Mutating a minibinder against a thioredoxin domain-containing protein

The target was a thioredoxin domain-containing protein from the PVC group of bacteria, possibly one domain of a longer chain. Its site spanned the N-terminal segment, a patch of strands and loops, and the C-terminal helix.

Target sequence: MDPKTTNLVTKRERTIWADSWLYCEAPKLEVETWLSDVPDTKDKYILVEFWGTYCPPCRRSIPILNGFRKKFKDELVVIGISHEPVDVVKNFKEYKIEYYSAVDTQERMKKKLNVFGIPHIIIIEPKYGCIVWEGFPLLKGYELTEQTIEKILAVERKEKGK

Starting binder, a helical minibinder of 85 residues: MTKEEKLEKAKELLEIVEKMPKLKDGIHEENKKALKKMLKEIVKSGKGITKEQERNAFAFFKKLALSEEYPDDPLVHKGLKILRN

Folding the sequences together gives this model.
Amino acid sequence: MDPKTTNLVTKRERTIWADSWLYCEAPKLEVETWLSDVPDTKDKYILVEFWGTYCPPCRRSIPILNGFRKKFKDELVVIGISHEPVDVVKNFKEYKIEYYSAVDTQERMKKKLNVFGIPHIIIIEPKYGCIVWEGFPLLKGYELTEQTIEKILAVERKEKGK
Amino acid sequence: MTKEEKLEKAKELLEIVEKMPKLKDGIHEENKKALKKMLKEIVKSGKGITKEQERNAFAFFKKLALSEEYPDDPLVHKGLKILRN
Repeated sequence: MDPKTTNLVTKRERTIWADSWLYCEAPKLEVETWLSDVPDTKDKYILVEFWGTYCPPCRRSIPILNGFRKKFKDELVVIGISHEPVDVVKNFKEYKIEYYSAVDTQERMKKKLNVFGIPHIIIIEPKYGCIVWEGFPLLKGYELTEQTIEKILAVERKEKGK
Repeated sequence: MTKEEKLEKAKELLEIVEKMPKLKDGIHEENKKALKKMLKEIVKSGKGITKEQERNAFAFFKKLALSEEYPDDPLVHKGLKILRN
């Protein structure tokens, strides 16, 4: 007997460099320091990226995440969380980070998710705190795109629609 | 929500799941059967749906709504609307 009588059975069709928490309640959003304003996440989807300044695919994702923030700002909060010291992230000027930015050297969320490769993204829906997307955003064939986010948000709009 | 309101929500969700046809994908159908069993047990017990059980029901409907097969299914979206309240 499966002790999780209500958990979804899922098929693993893509590699991720973390434990899968898809459709589970996300870990509490915990950071040491905000380098940006503190976001208001009430009733919004939350995109969290675990990243580092030394990580080439993380750097390539920055302009993509800037675009998501710009296009979806009314419905989506975009947050980058680095494990690096504040000084390292503050002095990183190669790319302008236009979304919310935080540091957590204790890796509280990252360790709970067992993230062992970055960048790693989770997207959290606002009602139940469920993770509805997870993975490496640049994975060929499984990229996180504006169309992916539009599909996620379109379901939310129908749930709110009259 | 009162216990009576939680029980009514479970009954509404069960009605939706019972109206759904057999799903084409075997994994989706397995998940539907598990959700149906959970909801039947809640209704039988009279205890009302817990927040964790609501989240599991939400995950089922949300996964279908995000799939290629059922993005516009009216029963799926009715289930999500109930769970959003």

All structures and binding effects here were computed, and none was measured. Initially, binder helix 2 lay along target L8, V9 and K11, helix 3 ran from target Y128 past Y23 to V155, and helix 4 met target Y128 and the charged residues around E159. Each mutant was made from, and compared with, the best binder so far, called the parent.

Mutant 1. For this binder, K51->P with R55->S was predicted to hinder binding. In helix 3, R55 had rested against target E25, Y128 and C130, whereas the short serine reached only Y128. Position 51 lost a faint touch on that tyrosine, and binder E54 lost its hydrogen bond to it. Either the smaller side chain or proline's strain on a helix could have been responsible.

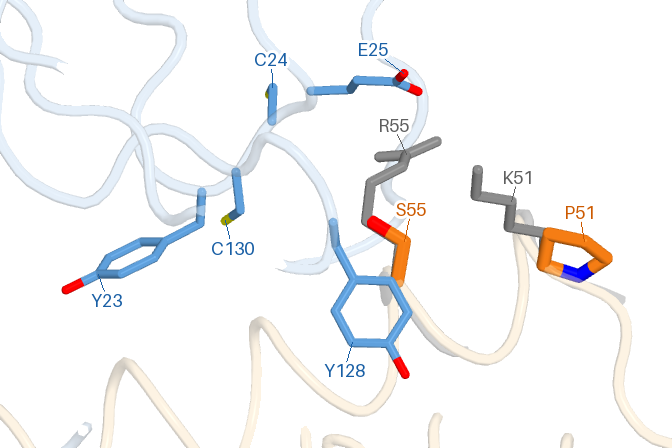
R55->S and K51->P near target Y23, E25, Y128 and C130, with old side chains gray, new ones orange and target residues blue. Only one of the repeated predictions is pictured each time, with dashes for its possible hydrogen bonds; the text counts only contacts that most of the models share.

Mutant 2. The R55->Y, N56->L variant was modelled as a weaker binder than the parent. Tyrosine kept the arginine's neighbors, added target Y23 and C24, and hydrogen-bonded to the backbone of C24 and E25. Leucine, however, could not keep the asparagine's hydrogen bond to target T6, and contacts with target L8 and V9 thinned elsewhere. The local gains may not have covered these losses.

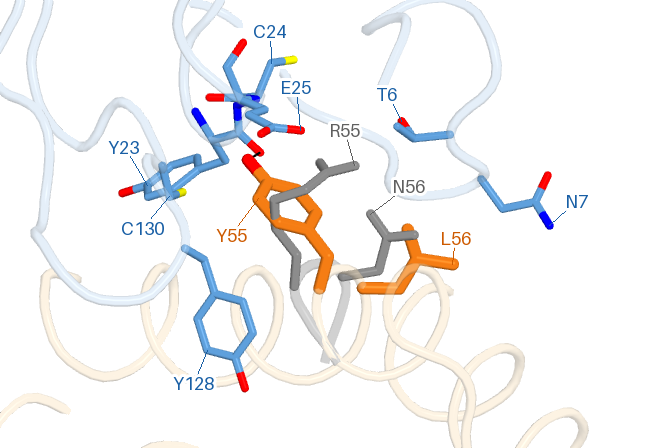
R55->Y and N56->L beside target T6, Y23, C24, E25, Y128 and C130.

Mutant 3. Once L80->R was in helix 4, predicted affinity was far lower. Leucine had leaned on target E159. Arginine formed a salt bridge with it and a hydrogen bond to the backbone of target V155, but binder K62 lost its own bridge to E159. The new charge may merely have displaced an existing partner while crowding a spot suited to leucine.

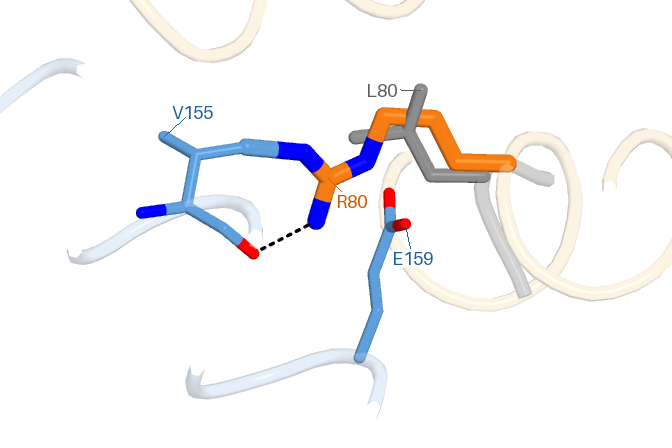
L80->R with target V155 and E159.

Mutant 4. A34->L with E68->D was computed to be roughly binding-neutral, and the parent was retained. In helix 2, the new leucine only grazed target N7 and V9. The loop aspartate turned a faint contact with target K151 into a salt bridge, but exposed charge pairs often earn little because water competes for them.

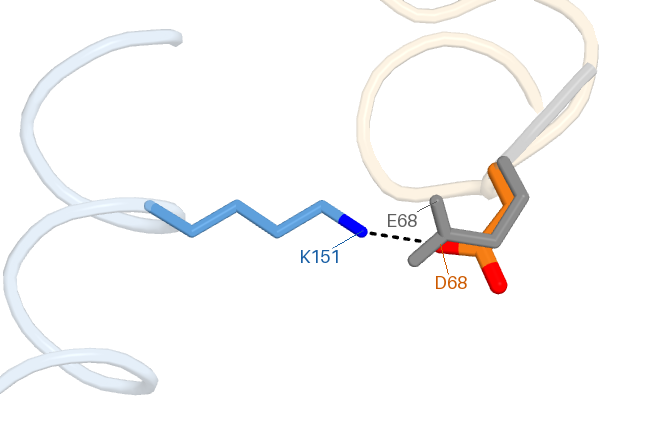
E68->D beside target K151.

Mutant 5. The L66->A variant was a weaker binder than the parent in the prediction. This helix 3 leucine had nestled against target K151, I152 and V155, with its backbone hydrogen-bonded to K151. Alanine merely brushed target Y23, and the binder shifted, losing helix 2 contacts with target L8, V9 and K11. Leucine's bulk apparently helped hold the whole binder in place.

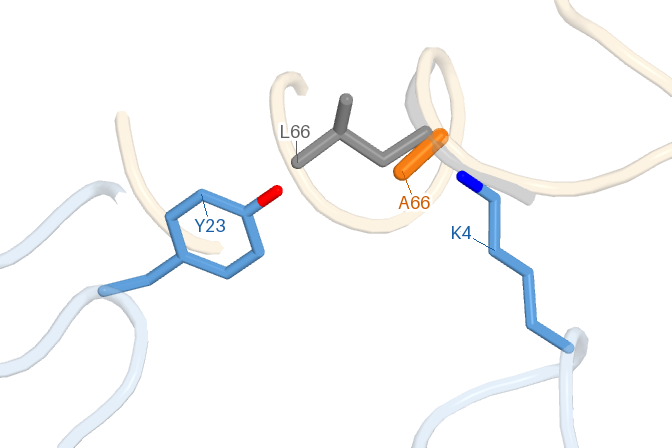
L66->A with target K4 and Y23, the old binder laid onto the new pose.

Mutant 6. With L66->F and L80->A in the sequence, expected affinity was far lower. The binder could not be placed reliably, so no new contacts could be read. Both leucines had faced the target's C-terminal helix. A ring too bulky at 66 or a gap at 80 was plausible, but the two could not be separated.

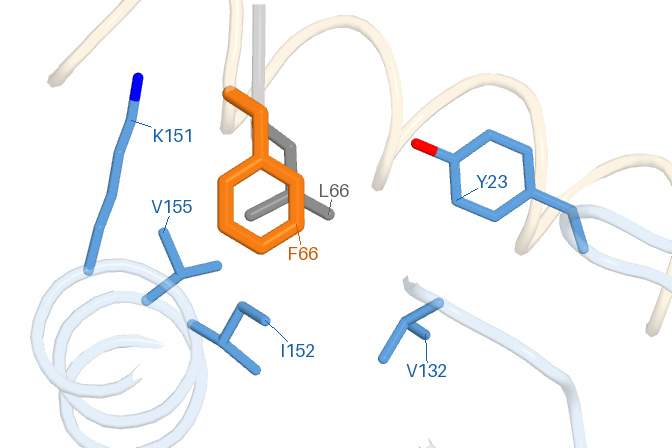
L66->F among target Y23, V132, K151, I152 and V155.

Mutant 7. E54->M, in helix 3, was predicted to help binding, and this mutant became the parent. Glutamate had both touched and hydrogen-bonded to target Y128, and methionine kept just the packing. Meanwhile, target E159 traded its salt bridge with binder K62 for one with R84. A flexible nonpolar side chain probably suited the aromatic ring better than a charge that is costly to strip of water.

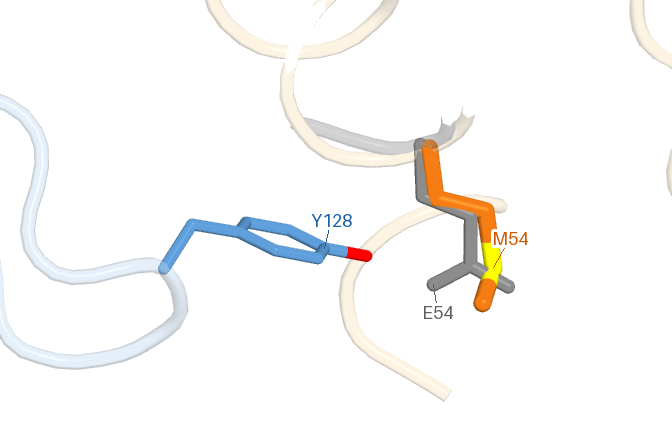
E54->M against target Y128.

Mutant 8. The I27->L variant was about equal to the parent in modelled binding and was not carried forward. In helix 2, isoleucine had touched target V9 and K11, while leucine kept only K11. Binder L66 also exchanged target K151 for V132. The exact branching at 27 seemed to matter little.

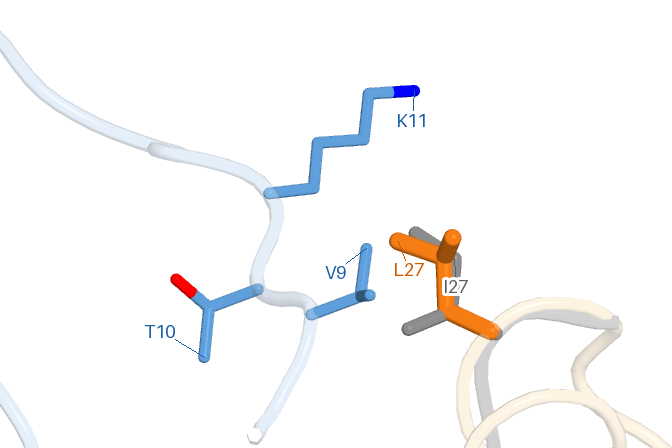
I27->L beside target V9, T10 and K11.

Mutant 9. Once E68->F and L83->I were introduced, computed affinity was far lower. Neither residue at loop position 68 held a steady target contact. In helix 4, isoleucine still touched target Y128 but lacked the backbone hydrogen bond that L83 had made to it. Branching close to the backbone might have disturbed the helix end, though the contacts did not fully explain so large a drop.

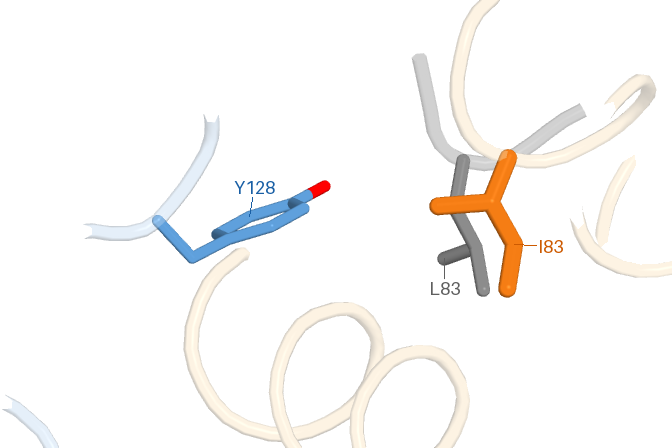
L83->I next to target Y128.

Mutant 10. For this binder, A65->F with S67->Q was expected to hinder binding. In helix 3, phenylalanine extended alanine's contact with target V155 to K151 and A154. The loop glutamine hydrogen-bonded to target E13, where serine had only skimmed target K151. Binder L80 moved from target E159 to V155, hinting that the added bulk reseated the interface unfavorably.

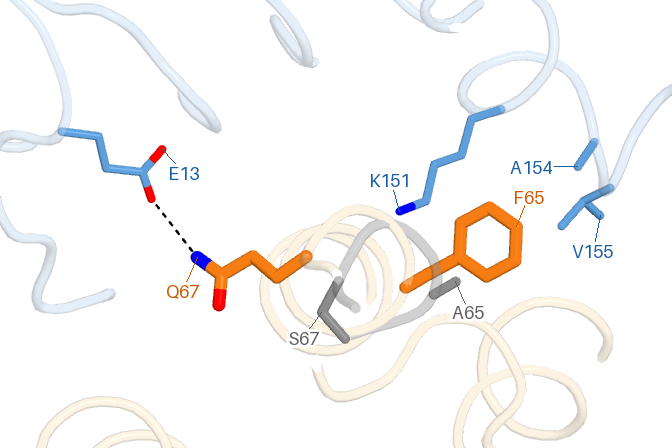
A65->F and S67->Q with target E13, K151, A154 and V155.

Mutant 11. The P71->V, D72->V variant was predicted to be a far weaker binder than the parent, and it had no dependable placement on the target. In the loop before helix 4, proline had lightly touched target K158 and aspartate had formed a salt bridge with it. Valines could supply neither the charge nor proline's rigidity, and either loss might have mattered.

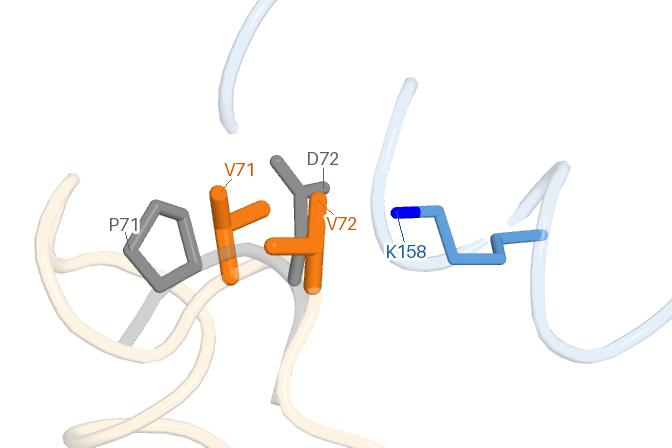
D72->V and P71->V near target K158, the variant laid onto the earlier design's pose.

Mutant 12. With N56->F and R84->Y in place, modelled affinity was higher, and both were carried forward. By then N56 only skimmed target T5, T6 and N7, whereas phenylalanine lay firmly against these and L8. In helix 4, tyrosine gave up arginine's salt bridges to target E156 and E159, kept the backbone hydrogen bond to K127, and rested on E156 and K160. Broad rings may have covered these surfaces better, but neither mutation was tested alone.

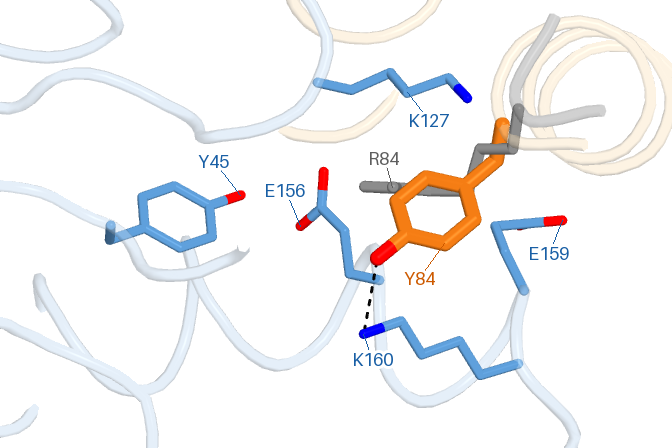
R84->Y among target Y45, K127, E156, E159 and K160.

Mutant 13. K22->P with F58->Y was computed to help binding, making this the new parent. Loop position 22 had no steady target contact before or after. In helix 3, tyrosine stayed on target E125 and Y128 but left C130, while binder Y84 gained a hydrogen bond to target E156. Proline may have stiffened its loop, but the contacts offered no clear explanation.

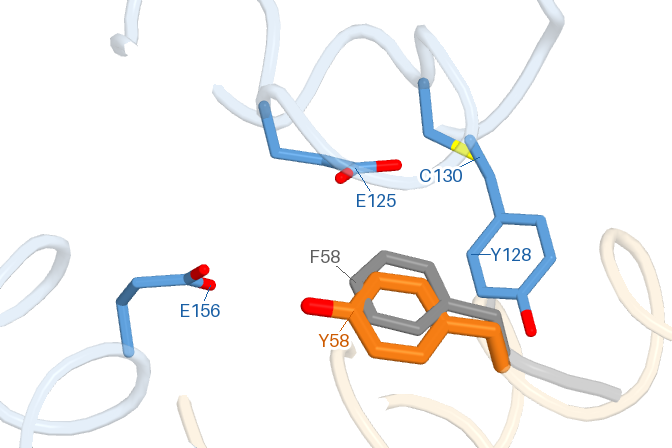
F58->Y with target E125, Y128, C130 and E156.

Mutant 14. The I27->E variant was essentially no different from the parent in predicted binding, so I27 stayed. Glutamate retained isoleucine's contacts with target V9, T10 and K11 and added a hydrogen bond to the K11 backbone, while binder Y84 lost its bond to target E156. As with leucine, the position appeared tolerant.

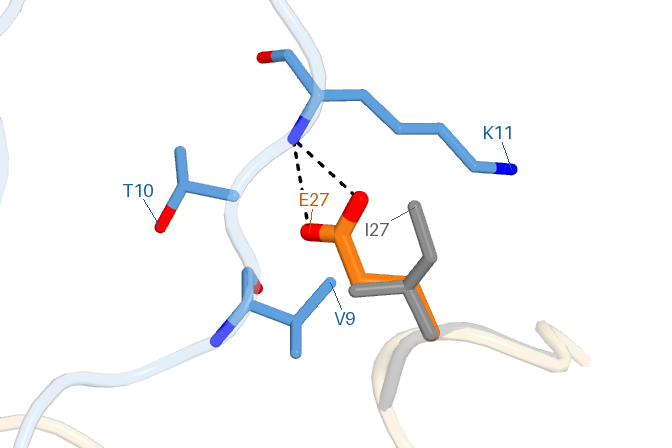
I27->E alongside target V9, T10 and K11.

Mutant 15. Once Y58->F and K62->L were in helix 3, expected affinity was higher, and this mutant replaced the parent. The restored phenylalanine regained target C130. K62 had touched target V132 and V155, hydrogen-bonded to Y45 and paired with E156. Leucine dropped those polar links and sat against target Y23 and V155. These largely nonpolar neighbors plausibly preferred an uncharged side chain, although the reversion at 58 may have contributed.

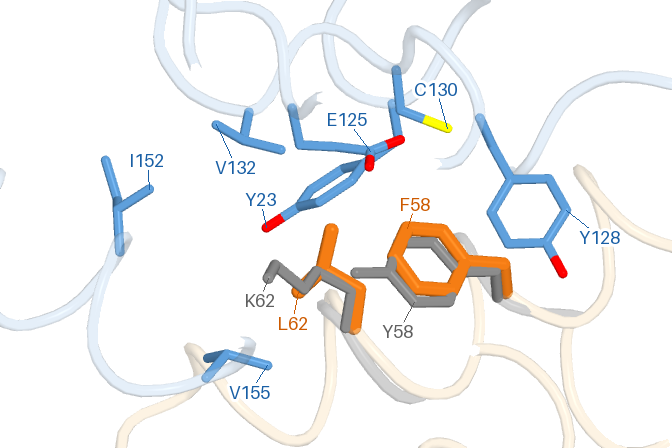
K62->L and Y58->F among target Y23, E125, Y128, C130 and V155.

Mutant 16. L62->I was modelled as about binding-neutral, so leucine was kept. Isoleucine met the same target residues, Y23 and V155, suggesting that either shape fitted this nonpolar spot.

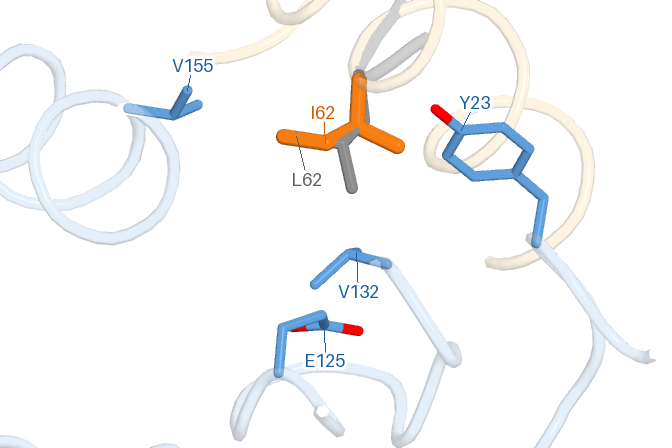
L62->I near target Y23, E125, V132 and V155.

The best design was mutant 15, which differed from the start by K22->P, E54->M, N56->F, K62->L and R84->Y. It was predicted to bind far better than the starting binder, with a confidently modelled interface.

Final binder: MTKEEKLEKAKELLEIVEKMPPLKDGIHEENKKALKKMLKEIVKSGKGITKEQMRFAFAFFLKLALSEEYPDDPLVHKGLKILYN

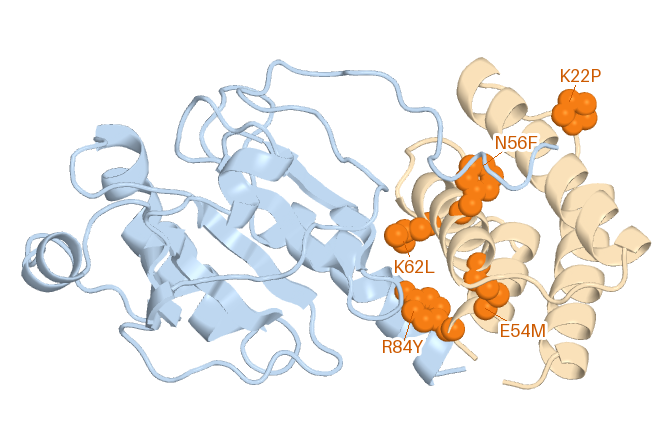
The whole final complex, with the target pale blue, the binder pale orange and side chains that differ from the start as orange spheres.

Overall, the predictions favored a largely nonpolar face on binder helix 3: methionine at 54 against target Y128, an aromatic ring at 58 beside it, leucine or isoleucine at 62 against target Y23 and V155, and leucine at 66 against target K151, I152 and V155. Binder F56 on the target's N-terminal segment and Y84 near target E156 were favored as a pair. The best design also retained R55 by target E25, D72 by target K158, L80 on target E159, and backbone hydrogen bonds from N31, L83 and Y84 to target V9, Y128 and K127, respectively. Binder position 27 accepted nonpolar or acidic side chains.

The clearest things to avoid in the binder were shrinking L66 and putting arginine at 80. Evidence from paired mutations also argued for caution in replacing R55, P71, D72 or L83, or enlarging A65. For this target, the predictions generally favored well-fitted nonpolar side chains over additional hydrogen bonds and salt bridges.